# Designing an antibody against ribosomal protein bS20

An arginine on a target helix, touched by both chains of the starting antibody Fv, is the landmark of this site. The target is small ribosomal subunit protein bS20 from Calditrichota.

Target sequence: MAHHQSALKRIRTSEKKRQVNRQNKSKLHTLTKAVRIAESKEDGQNALNRIIPFLDKLASNNVIHKNKASNQKSRLTKHVNQLS

Starting design: VH: QVQLQESGPGLVAPSQSLSITCTVSGFSLTIYDVNWVRQPPGKGLEWLGMIKSSGSTNYNSALKSRLSISKDNSKSQVFLKMNSLHTDDTARYYCAREVIGIMEYWGQGTTLTVSS VL: DIVLTQSPASLSASVGETVTITCRASGNIDGELAWYQQKQGKSPQLLVYYADMLGDGVPSRFSGSGSGTQYSLKINSLQPEDFGSYYCQHNDGTPNTFGGGTKLEIK

The predicted pose of the binder on its target:
């Protein structure tokens, strides 16, 4: 049987990790939405300038796979390039 | 507000051709891609094809020989044509606006019945 | 071509239950998967995109997860309005991009 104090510490540590993951997902959602709803190239480029570094940060911290980050950057950039 | 509305013939005889029009408002076809999806009665969704803002097209490989998608940017219309109809083509036909692989806005669909 | 195999094909559940629907891809799709809800007689509506991001206005009782070839949609505490059909979708412009669907019925 695991020690009660060790189990409580693991529960608290797991909650902190879940909270950080929720923050990353929320920020990724907000930044992705800004690109998706942009109606001008200027707004789209501003949105890209915010999300690309964030995707790179998530990939370098192994929060997402490098291939996922690269694919997302490519798709977002292609969309913005089509805007006027 | 983004809207798509499909209109078509409703009933068509086998071996004839289908033409369905998707009329869009609230966005420009020079910027956004449009997809066509159909759903036979009581069955699942089947992707038919798409036309990109550039005018280039992609089709479901199983239907490619019978499909043609085109558009008129100035009229805000996308056209689906399908040749050599048979009863299995009976379905509800949808158009949907795509942004980055996501179809967030759909038309209400129009029903095509292929029957002699 | 990527084939999506969705399971189960139909599911009965009671209001308040938690259900999970799965979608398996024939090859790695790197989280490029969306989930749609379709109520009878209505157009499909986006629930989840990029495997785990909620669409606008989608209640938080819906969640998506998965990576590689295995993906899931989870619905916590089912509500009466959640009954209908659910479809996974991989959209890179290739044919046959929808799963076969899951019909969720009230028990």
């Amino acid at each position: 049987m695991a020690h009660h104090q060790s189990a409580l510490k693991r529960i608290r540590t797991s909650e902190k990790k879940r909270q950080v993951n929720r923050q990353n997902k929320s920020k990724l959602h907000t930044l992705t939405k800004a690109v998706r709803i942009a109606e001008s190239k200027e707004d789209g480029q501003n949105a890209l300038n915010r999300i690309i570094p964030f995707l790179d940060k998530l990939a370098s911290n192994n929060v997402i796979h490098k291939n996922k980050a690269s694919n997302q950057k490519s798709r977002l950039t292609k969309h913005v390039n089509q805007l006027s | 507000q983004v809207q798509l509305q499909e209109s078509g013939p409703g009933l068509v005889a086998p071996s004839q051709s289908l033409s369905i029009t998707c009329t869009v408002s609230g966005f420009s076809l020079t910027i956004y891609d449009v997809n066509w999806v159909r759903q036979p009665p009581g069955k699942g969704l089947e992707w038919l094809g798409m036309i990109k803002s550039s005018g280039s097209t992609n089709y479901n490989s199983a239907l490619k020989s019978r499909l043609s998608i085109s558009k008129d940017n100035s009229k805000s219309q996308v056209f689906l044509k399908m040749n050599s109809l048979h009863t299995d083509d009976t379905a509800r036909y949808y158009c949907a606006r795509e942004v980055i692989g996501i179809m967030e806005y759909w038309g209400q669909g129009t029903t095509l019945t292929v029957s002699s | 071509d990527i084939v999506l195999t969705q399971s189960p094909a139909s599911l009965s559940a009671s209001v308040g239950e938690t259900v999970t629907i799965t979608c398996r891809a024939s090859g790695n799709i790197d989280g490029e998967l969306a989930w749609y809800q379709q109520k009878q007689g209505k157009s499909p509506q986006l629930l989840v995109y990029y495997a785990d991001m909620l669409g606008d206005g989608v209640p938080s009782r819906f969640s998506g997860s998965g990576s590689g070839t295995q993906y899931s949609l989870k619905i916590n505490s089912l509500q009466p309005e959640d009954f209908g059909s659910y479809y996974c979708q991989h959209n890179d412009g290739t044919p046959n991009t929808f799963g076969g669907g899951t019909k969720l019925e009230i028990k």

Every structure and binding outcome here is predicted, and none is measured. Numbering runs sequentially along each chain. Binder residues are marked heavy or light, and all others are the target's. Each design modifies the incumbent, the best so far.

## Design 1

Q: Heavy Ile100 lies against Arg75, Leu76 and His79, its backbone hydrogen-bonding to Arg75. If we mutate heavy isoleucine 100 to serine, do we lose affinity?

A: Yes, predicted affinity falls. No reliable pose emerges, perhaps because serine offers less nonpolar surface and nothing here compensates.

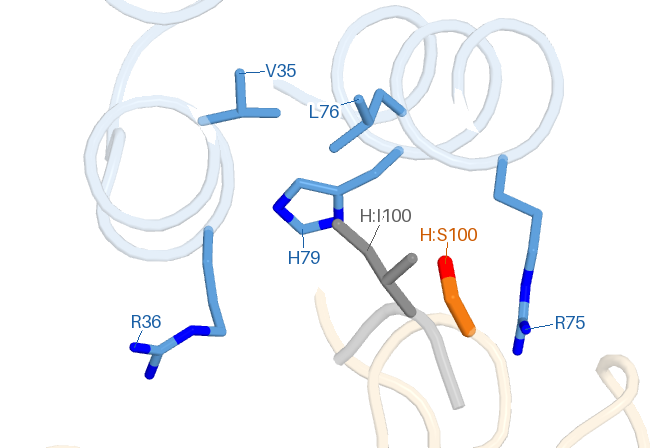
Heavy isoleucine 100 (gray) to serine (orange), overlaid on the earlier pose, with target Arg75, Leu76 and His79 (blue). In every panel, a dashed line is a polar contact in that particular model; some don't hold up in repeat predictions, and the text doesn't count them.

## Design 2

Q: Heavy Tyr32 rests on His79. Does mutating heavy tyrosine 32 to aspartate give tighter binding than the incumbent's?

A: No, modelled binding is looser and the pose uncertain. Losing the ring's packing may be responsible.

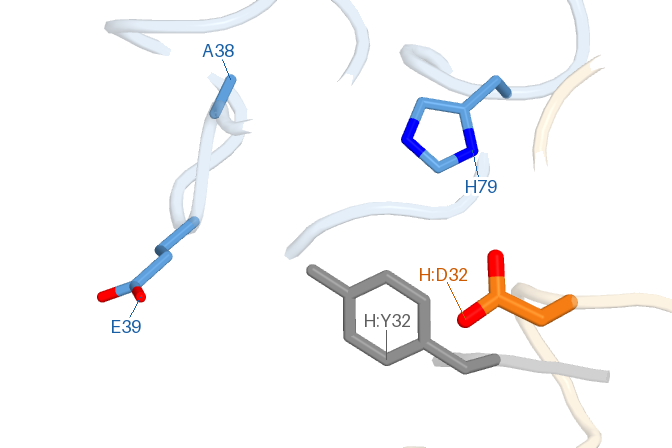
Heavy tyrosine 32 to aspartate, with Ala38, Glu39 and His79.

## Design 3

Q: Heavy Ile31 grazes Gln82 and Leu83, while heavy Ser53 hydrogen-bonds to Gln82. What do heavy isoleucine 31 to valine and heavy serine 53 to tyrosine do to affinity?

A: They reduce predicted affinity, leaving no dependable pose. Tyrosine might crowd Gln82, but neither mutation is tested alone.

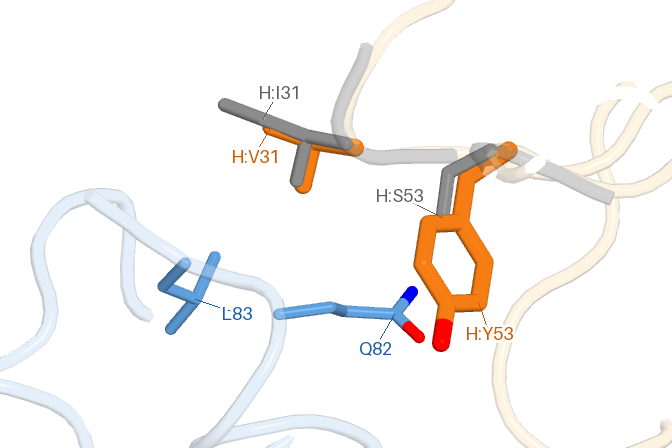
Heavy isoleucine 31 to valine and heavy serine 53 to tyrosine, with Gln82 and Leu83.

## Design 4

Q: Light Tyr50 contacts Thr32 and Gln72, and light Leu54 brushes His29. What is expected from light tyrosine 50 to phenylalanine with light leucine 54 to valine?

A: Probably diminished binding. The pose is unresolved, and either the missing hydroxyl or the shorter aliphatic side chain could matter.

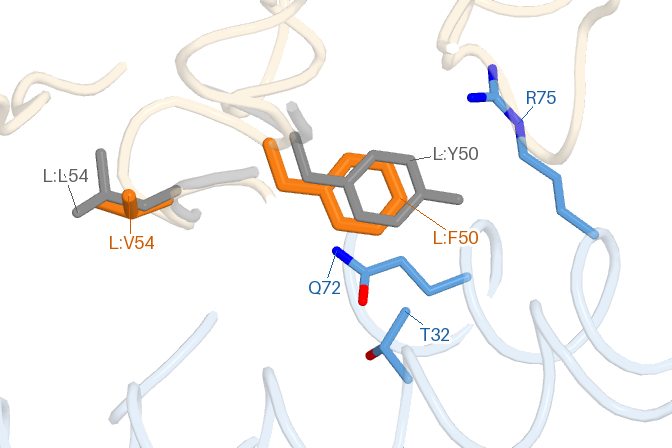
Light tyrosine 50 to phenylalanine and light leucine 54 to valine, with Thr32, Gln72 and Arg75.

## Design 5

Q: Light Asp56 forms a salt bridge with Lys33. Does light aspartate 56 to glutamate make a tighter or looser binder?

A: Looser, in the prediction, with no trustworthy pose. Charge is preserved, so the added length may be the problem.

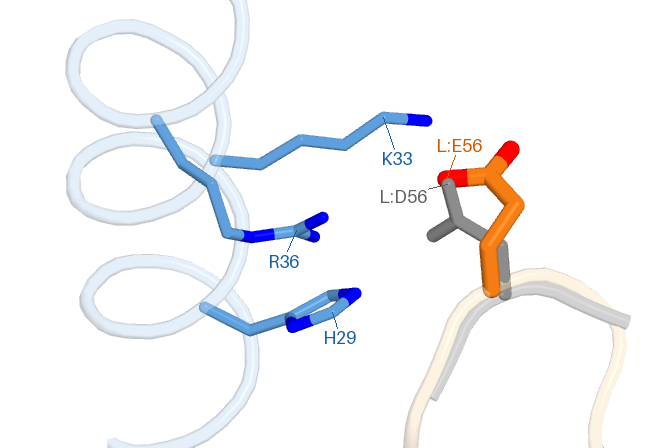
Light aspartate 56 to glutamate, overlaid on the earlier pose, with His29, Lys33 and Arg36.

## Design 6

Q: Heavy Tyr32 meets His79, and heavy Ile102 skims Arg36. If we mutate heavy tyrosine 32 to phenylalanine and heavy isoleucine 102 to leucine, do we lose affinity?

A: Yes, computed affinity falls. Both mutations are conservative, and without a settled pose the cause is unclear.

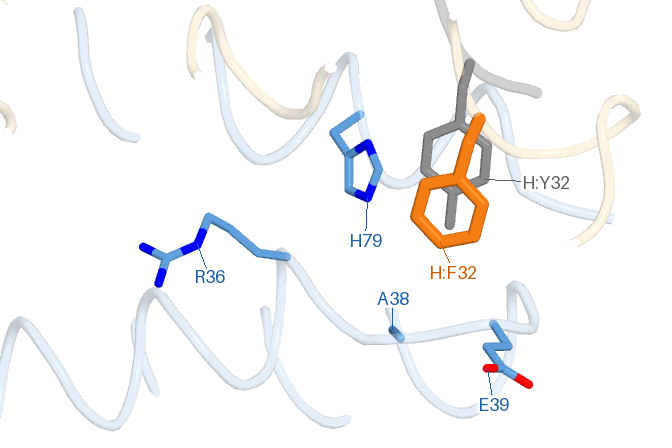
Heavy tyrosine 32 to phenylalanine, with Arg36 and His79.

## Design 7

Q: Heavy Tyr32 leans on His79, and light Glu32 pairs with Arg75. Does combining heavy tyrosine 32 to arginine with light glutamate 32 to aspartate tighten binding?

A: Yes, predicted binding is far tighter, and this becomes the incumbent. Heavy Arg32 hydrogen-bonds to the backbone of Arg36, Ile37 and Ala38, plausibly capping a helix end, where carbonyls lack partners. Light Asp32 keeps the Arg75 salt bridge and adds a hydrogen bond to Asn71.

Nearby, heavy Ile31 now meets Glu39, while Arg36 gains packing from heavy Ile102 and a backbone hydrogen bond from heavy Val99. Neither mutation can be credited alone.

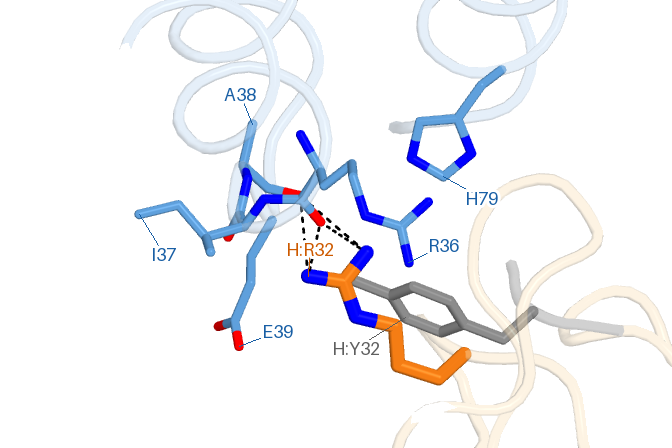
Heavy tyrosine 32 to arginine, with Arg36, Ile37 and Ala38.

## Design 8

Q: Heavy Glu104 forms a salt bridge with Arg36. What does heavy glutamate 104 to aspartate do to affinity?

A: It sharply reduces predicted affinity, and no convincing pose remains. The shorter acid probably reaches Arg36 poorly.

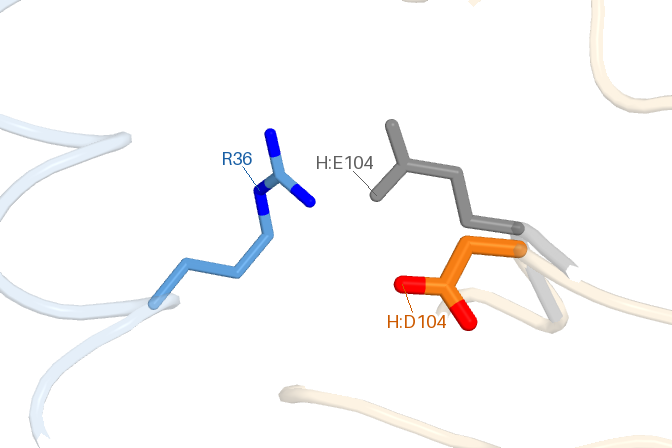
Heavy glutamate 104 to aspartate, with Arg36.

## Design 9

Q: Heavy Arg32 holds the backbone from Arg36 to Ala38, and light Asp32 engages Asn71 and Arg75. What is expected from heavy arginine 32 to histidine with light aspartate 32 to glutamate?

A: Probably greatly diminished binding, with an uncertain pose. Histidine lacks arginine's reach and glutamate may miss Asn71, so either could contribute.

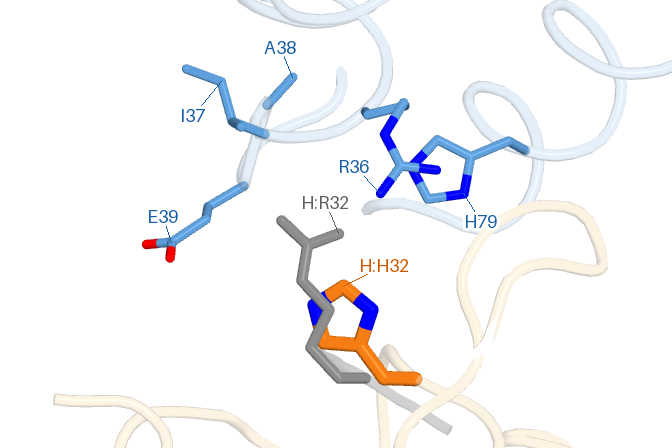
Heavy arginine 32 to histidine, with Arg36, Ile37 and Ala38.

## Design 10

Q: Heavy Ile100 touches Arg75 and His79, while light Gly31 has no stable contact. Does heavy isoleucine 100 to serine with light glycine 31 to aspartate make a tighter or looser binder?

A: Tighter, as modelled, and both mutations carry forward. Heavy Ser100 retains only the His79 contact. Light Asp31 forms a salt bridge with Lys68 and hydrogen-bonds to Asn71. Light Asp30 gains backbone hydrogen bonds to Asn71 and Arg75, and light Tyr50 meets Arg36. Hydrogen bonds from light Asp32 to Asn71, and from light Tyr49 and light Asp56 to His29, disappear.

The serine alone fares worse in Design 1, which suggests the new acid drives the gain, although the background differs.

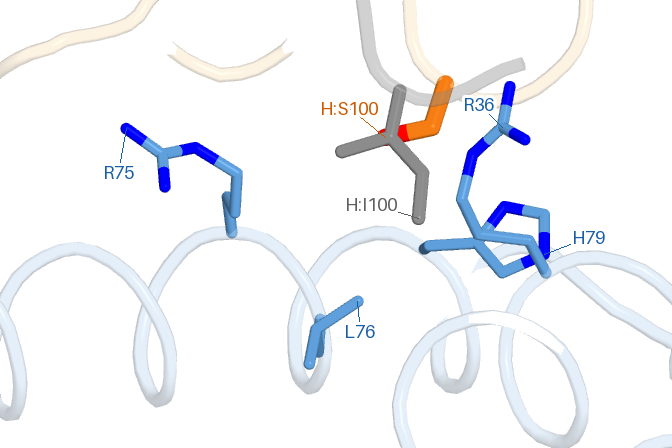
Heavy isoleucine 100 to serine, with Arg75 and His79.

## Design 11

Q: Light Asp31 and light Asp52 both pair with Lys68, and the former also bonds to Asn71. If we mutate light aspartate 31 to lysine and light aspartate 52 to methionine, do we lose affinity?

A: Yes, predicted affinity falls steeply, without a credible pose. Lys68 loses both acidic partners and may repel the new lysine.

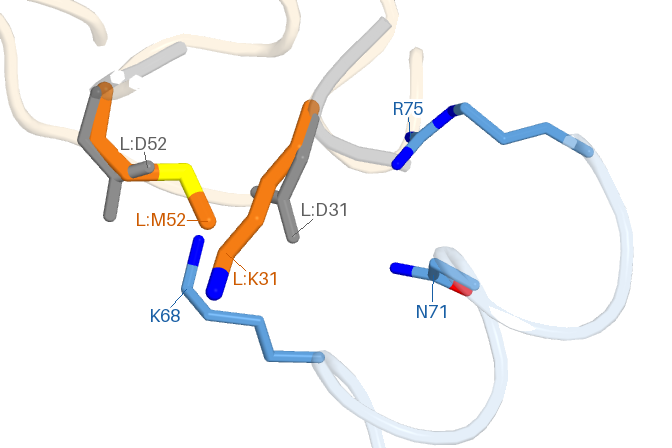
Light aspartate 31 to lysine and light aspartate 52 to methionine, overlaid on the earlier pose, with Lys68, Asn71 and Arg75.

## Design 12

Q: Heavy Ile102 sits against Arg36. Does the heavy isoleucine 102 to valine variant bind more tightly than the incumbent?

A: Yes, more tightly by prediction, making it the new incumbent. Valine still touches Arg36, and light Asp31 gains a backbone hydrogen bond to Arg75. The smaller side chain may let the interface settle, but its own contacts do not explain the gain.

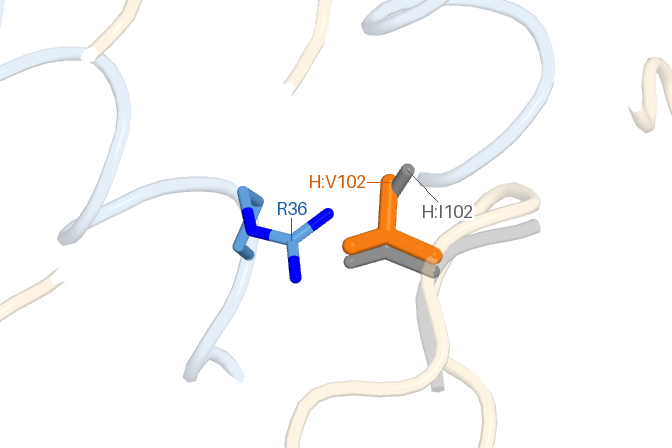
Heavy isoleucine 102 to valine, with Arg36.

## Design 13

Q: Light Asp31 engages Lys68, Asn71 and Arg75. Light Tyr50 lies against Thr32, Arg75 and Arg36, hydrogen-bonding to the last. What do light aspartate 31 to serine and light tyrosine 50 to phenylalanine do to affinity?

A: They greatly reduce computed affinity and leave the pose in doubt. The lost charge, the lost hydroxyl or both may be responsible.

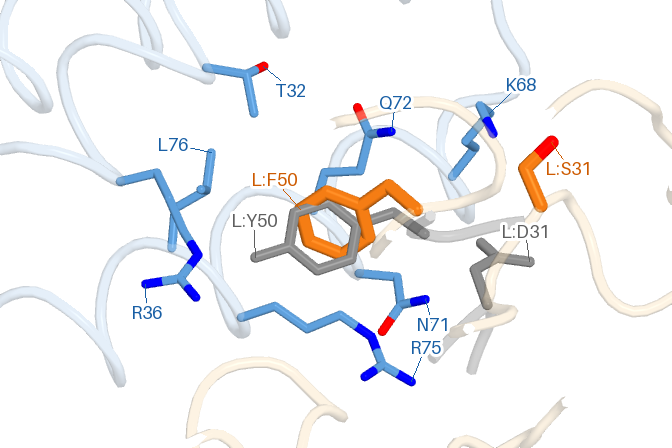
Light aspartate 31 to serine and light tyrosine 50 to phenylalanine, with Arg36, Lys68, Asn71 and Arg75.

## Design 14

Q: Light Asp52 pairs with Lys68, and the backbone of light Leu54 hydrogen-bonds to His29. What is expected from light aspartate 52 to serine with light leucine 54 to glycine?

A: Probably much weaker binding. The His29 bond survives, but the salt bridge goes. Heavy Ser100 trades packing for a hydrogen bond at His79, and light Asp56 settles against Lys33. Lost charge or glycine's flexibility could explain the drop.

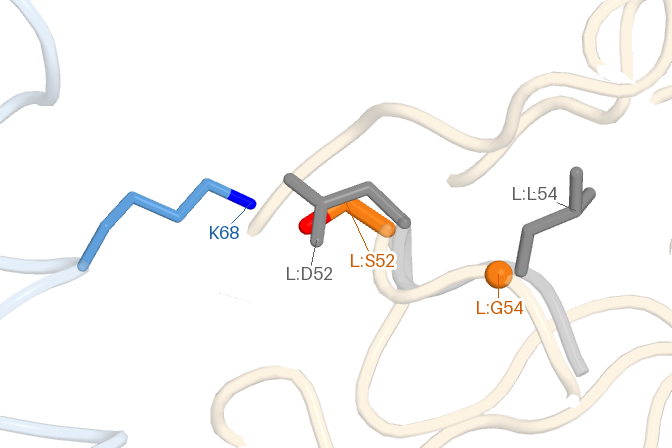
Light aspartate 52 to serine and light leucine 54 to glycine, with Lys68.

## Design 15

Q: Heavy Glu98 makes no lasting target contact. Does heavy glutamate 98 to isoleucine make a tighter or looser binder?

A: Neither; predicted affinity roughly matches the incumbent, which stays. Isoleucine also lacks a stable contact, and a new salt bridge between light Asp92 and Lys78 brings no evident benefit.

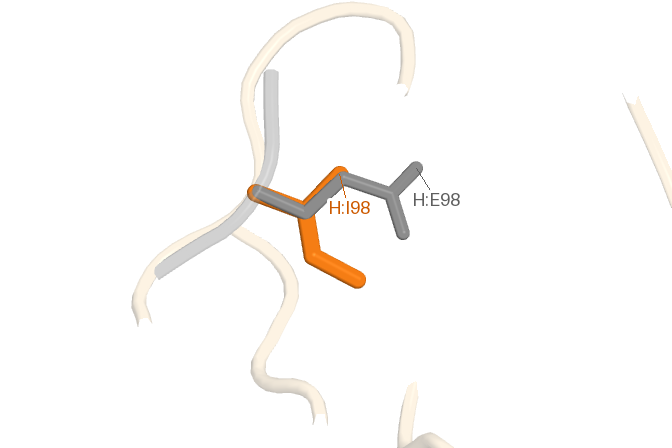
Heavy glutamate 98 to isoleucine, with no target residue close enough to draw.

## Design 16

Q: Heavy Asp33 has no consistent target partner. If we mutate heavy aspartate 33 to asparagine, do we lose affinity?

A: No, predicted affinity is about the same, and the incumbent stays. Asparagine finds no partner either, which may explain the tolerance, although heavy Arg32 loses its bond to the Arg36 backbone.

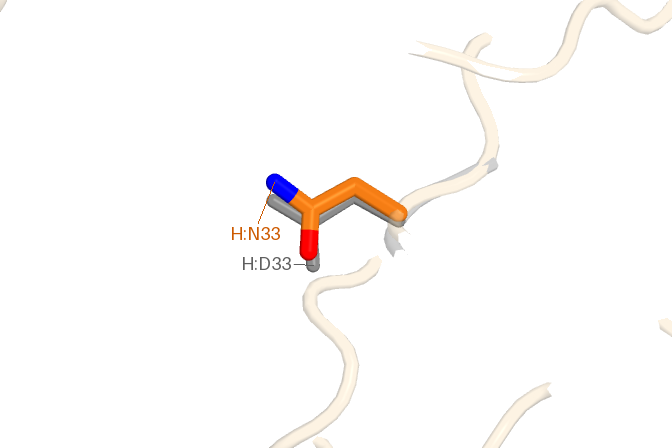
Heavy aspartate 33 to asparagine, with no target residue close enough to draw.

## What does this target want?

Design 12 is the best overall, predicted to bind far better than the start. It carries the new residues heavy Arg32, heavy Ser100, heavy Val102, light Asp31 and light Asp32.

Final design: VH: QVQLQESGPGLVAPSQSLSITCTVSGFSLTIRDVNWVRQPPGKGLEWLGMIKSSGSTNYNSALKSRLSISKDNSKSQVFLKMNSLHTDDTARYYCAREVSGVMEYWGQGTTLTVSS VL: DIVLTQSPASLSASVGETVTITCRASGNIDDDLAWYQQKQGKSPQLLVYYADMLGDGVPSRFSGSGSGTQYSLKINSLQPEDFGSYYCQHNDGTPNTFGGGTKLEIK

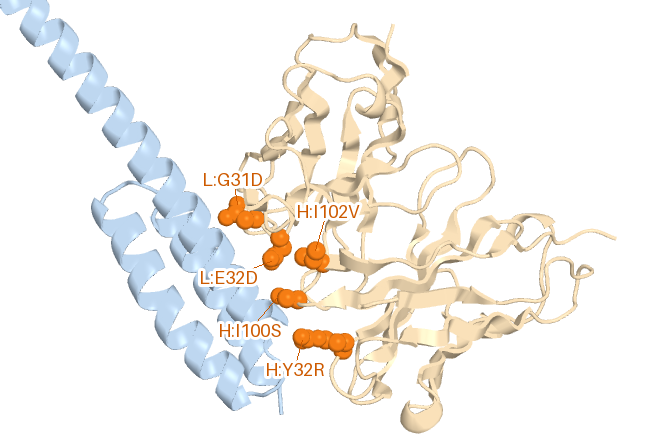
The final complex, with the target pale blue, the binder pale orange and the changed side chains as orange spheres.

The predictions favor acids facing the target's basic residues: light Asp31 and light Asp52 at Lys68, light Asp32 at Arg75, light Asp56 at Lys33, and heavy Glu104 at Arg36. They also favor a long hydrogen-bond donor, heavy Arg32, at the helix end. Around Arg36 they favor compact nonpolar residues, heavy Val99 and heavy Val102, alongside the ring and hydroxyl of light Tyr50.

They argue against treating aspartate and glutamate as interchangeable, since heavy 104 prefers the longer acid and light 56 the shorter. Paired mutations also caution against removing the acids near Lys68 or the hydroxyl of light Tyr50, though those effects are not isolated. Heavy 33 and heavy 98 tolerate the substitutions tried, with no predicted gain.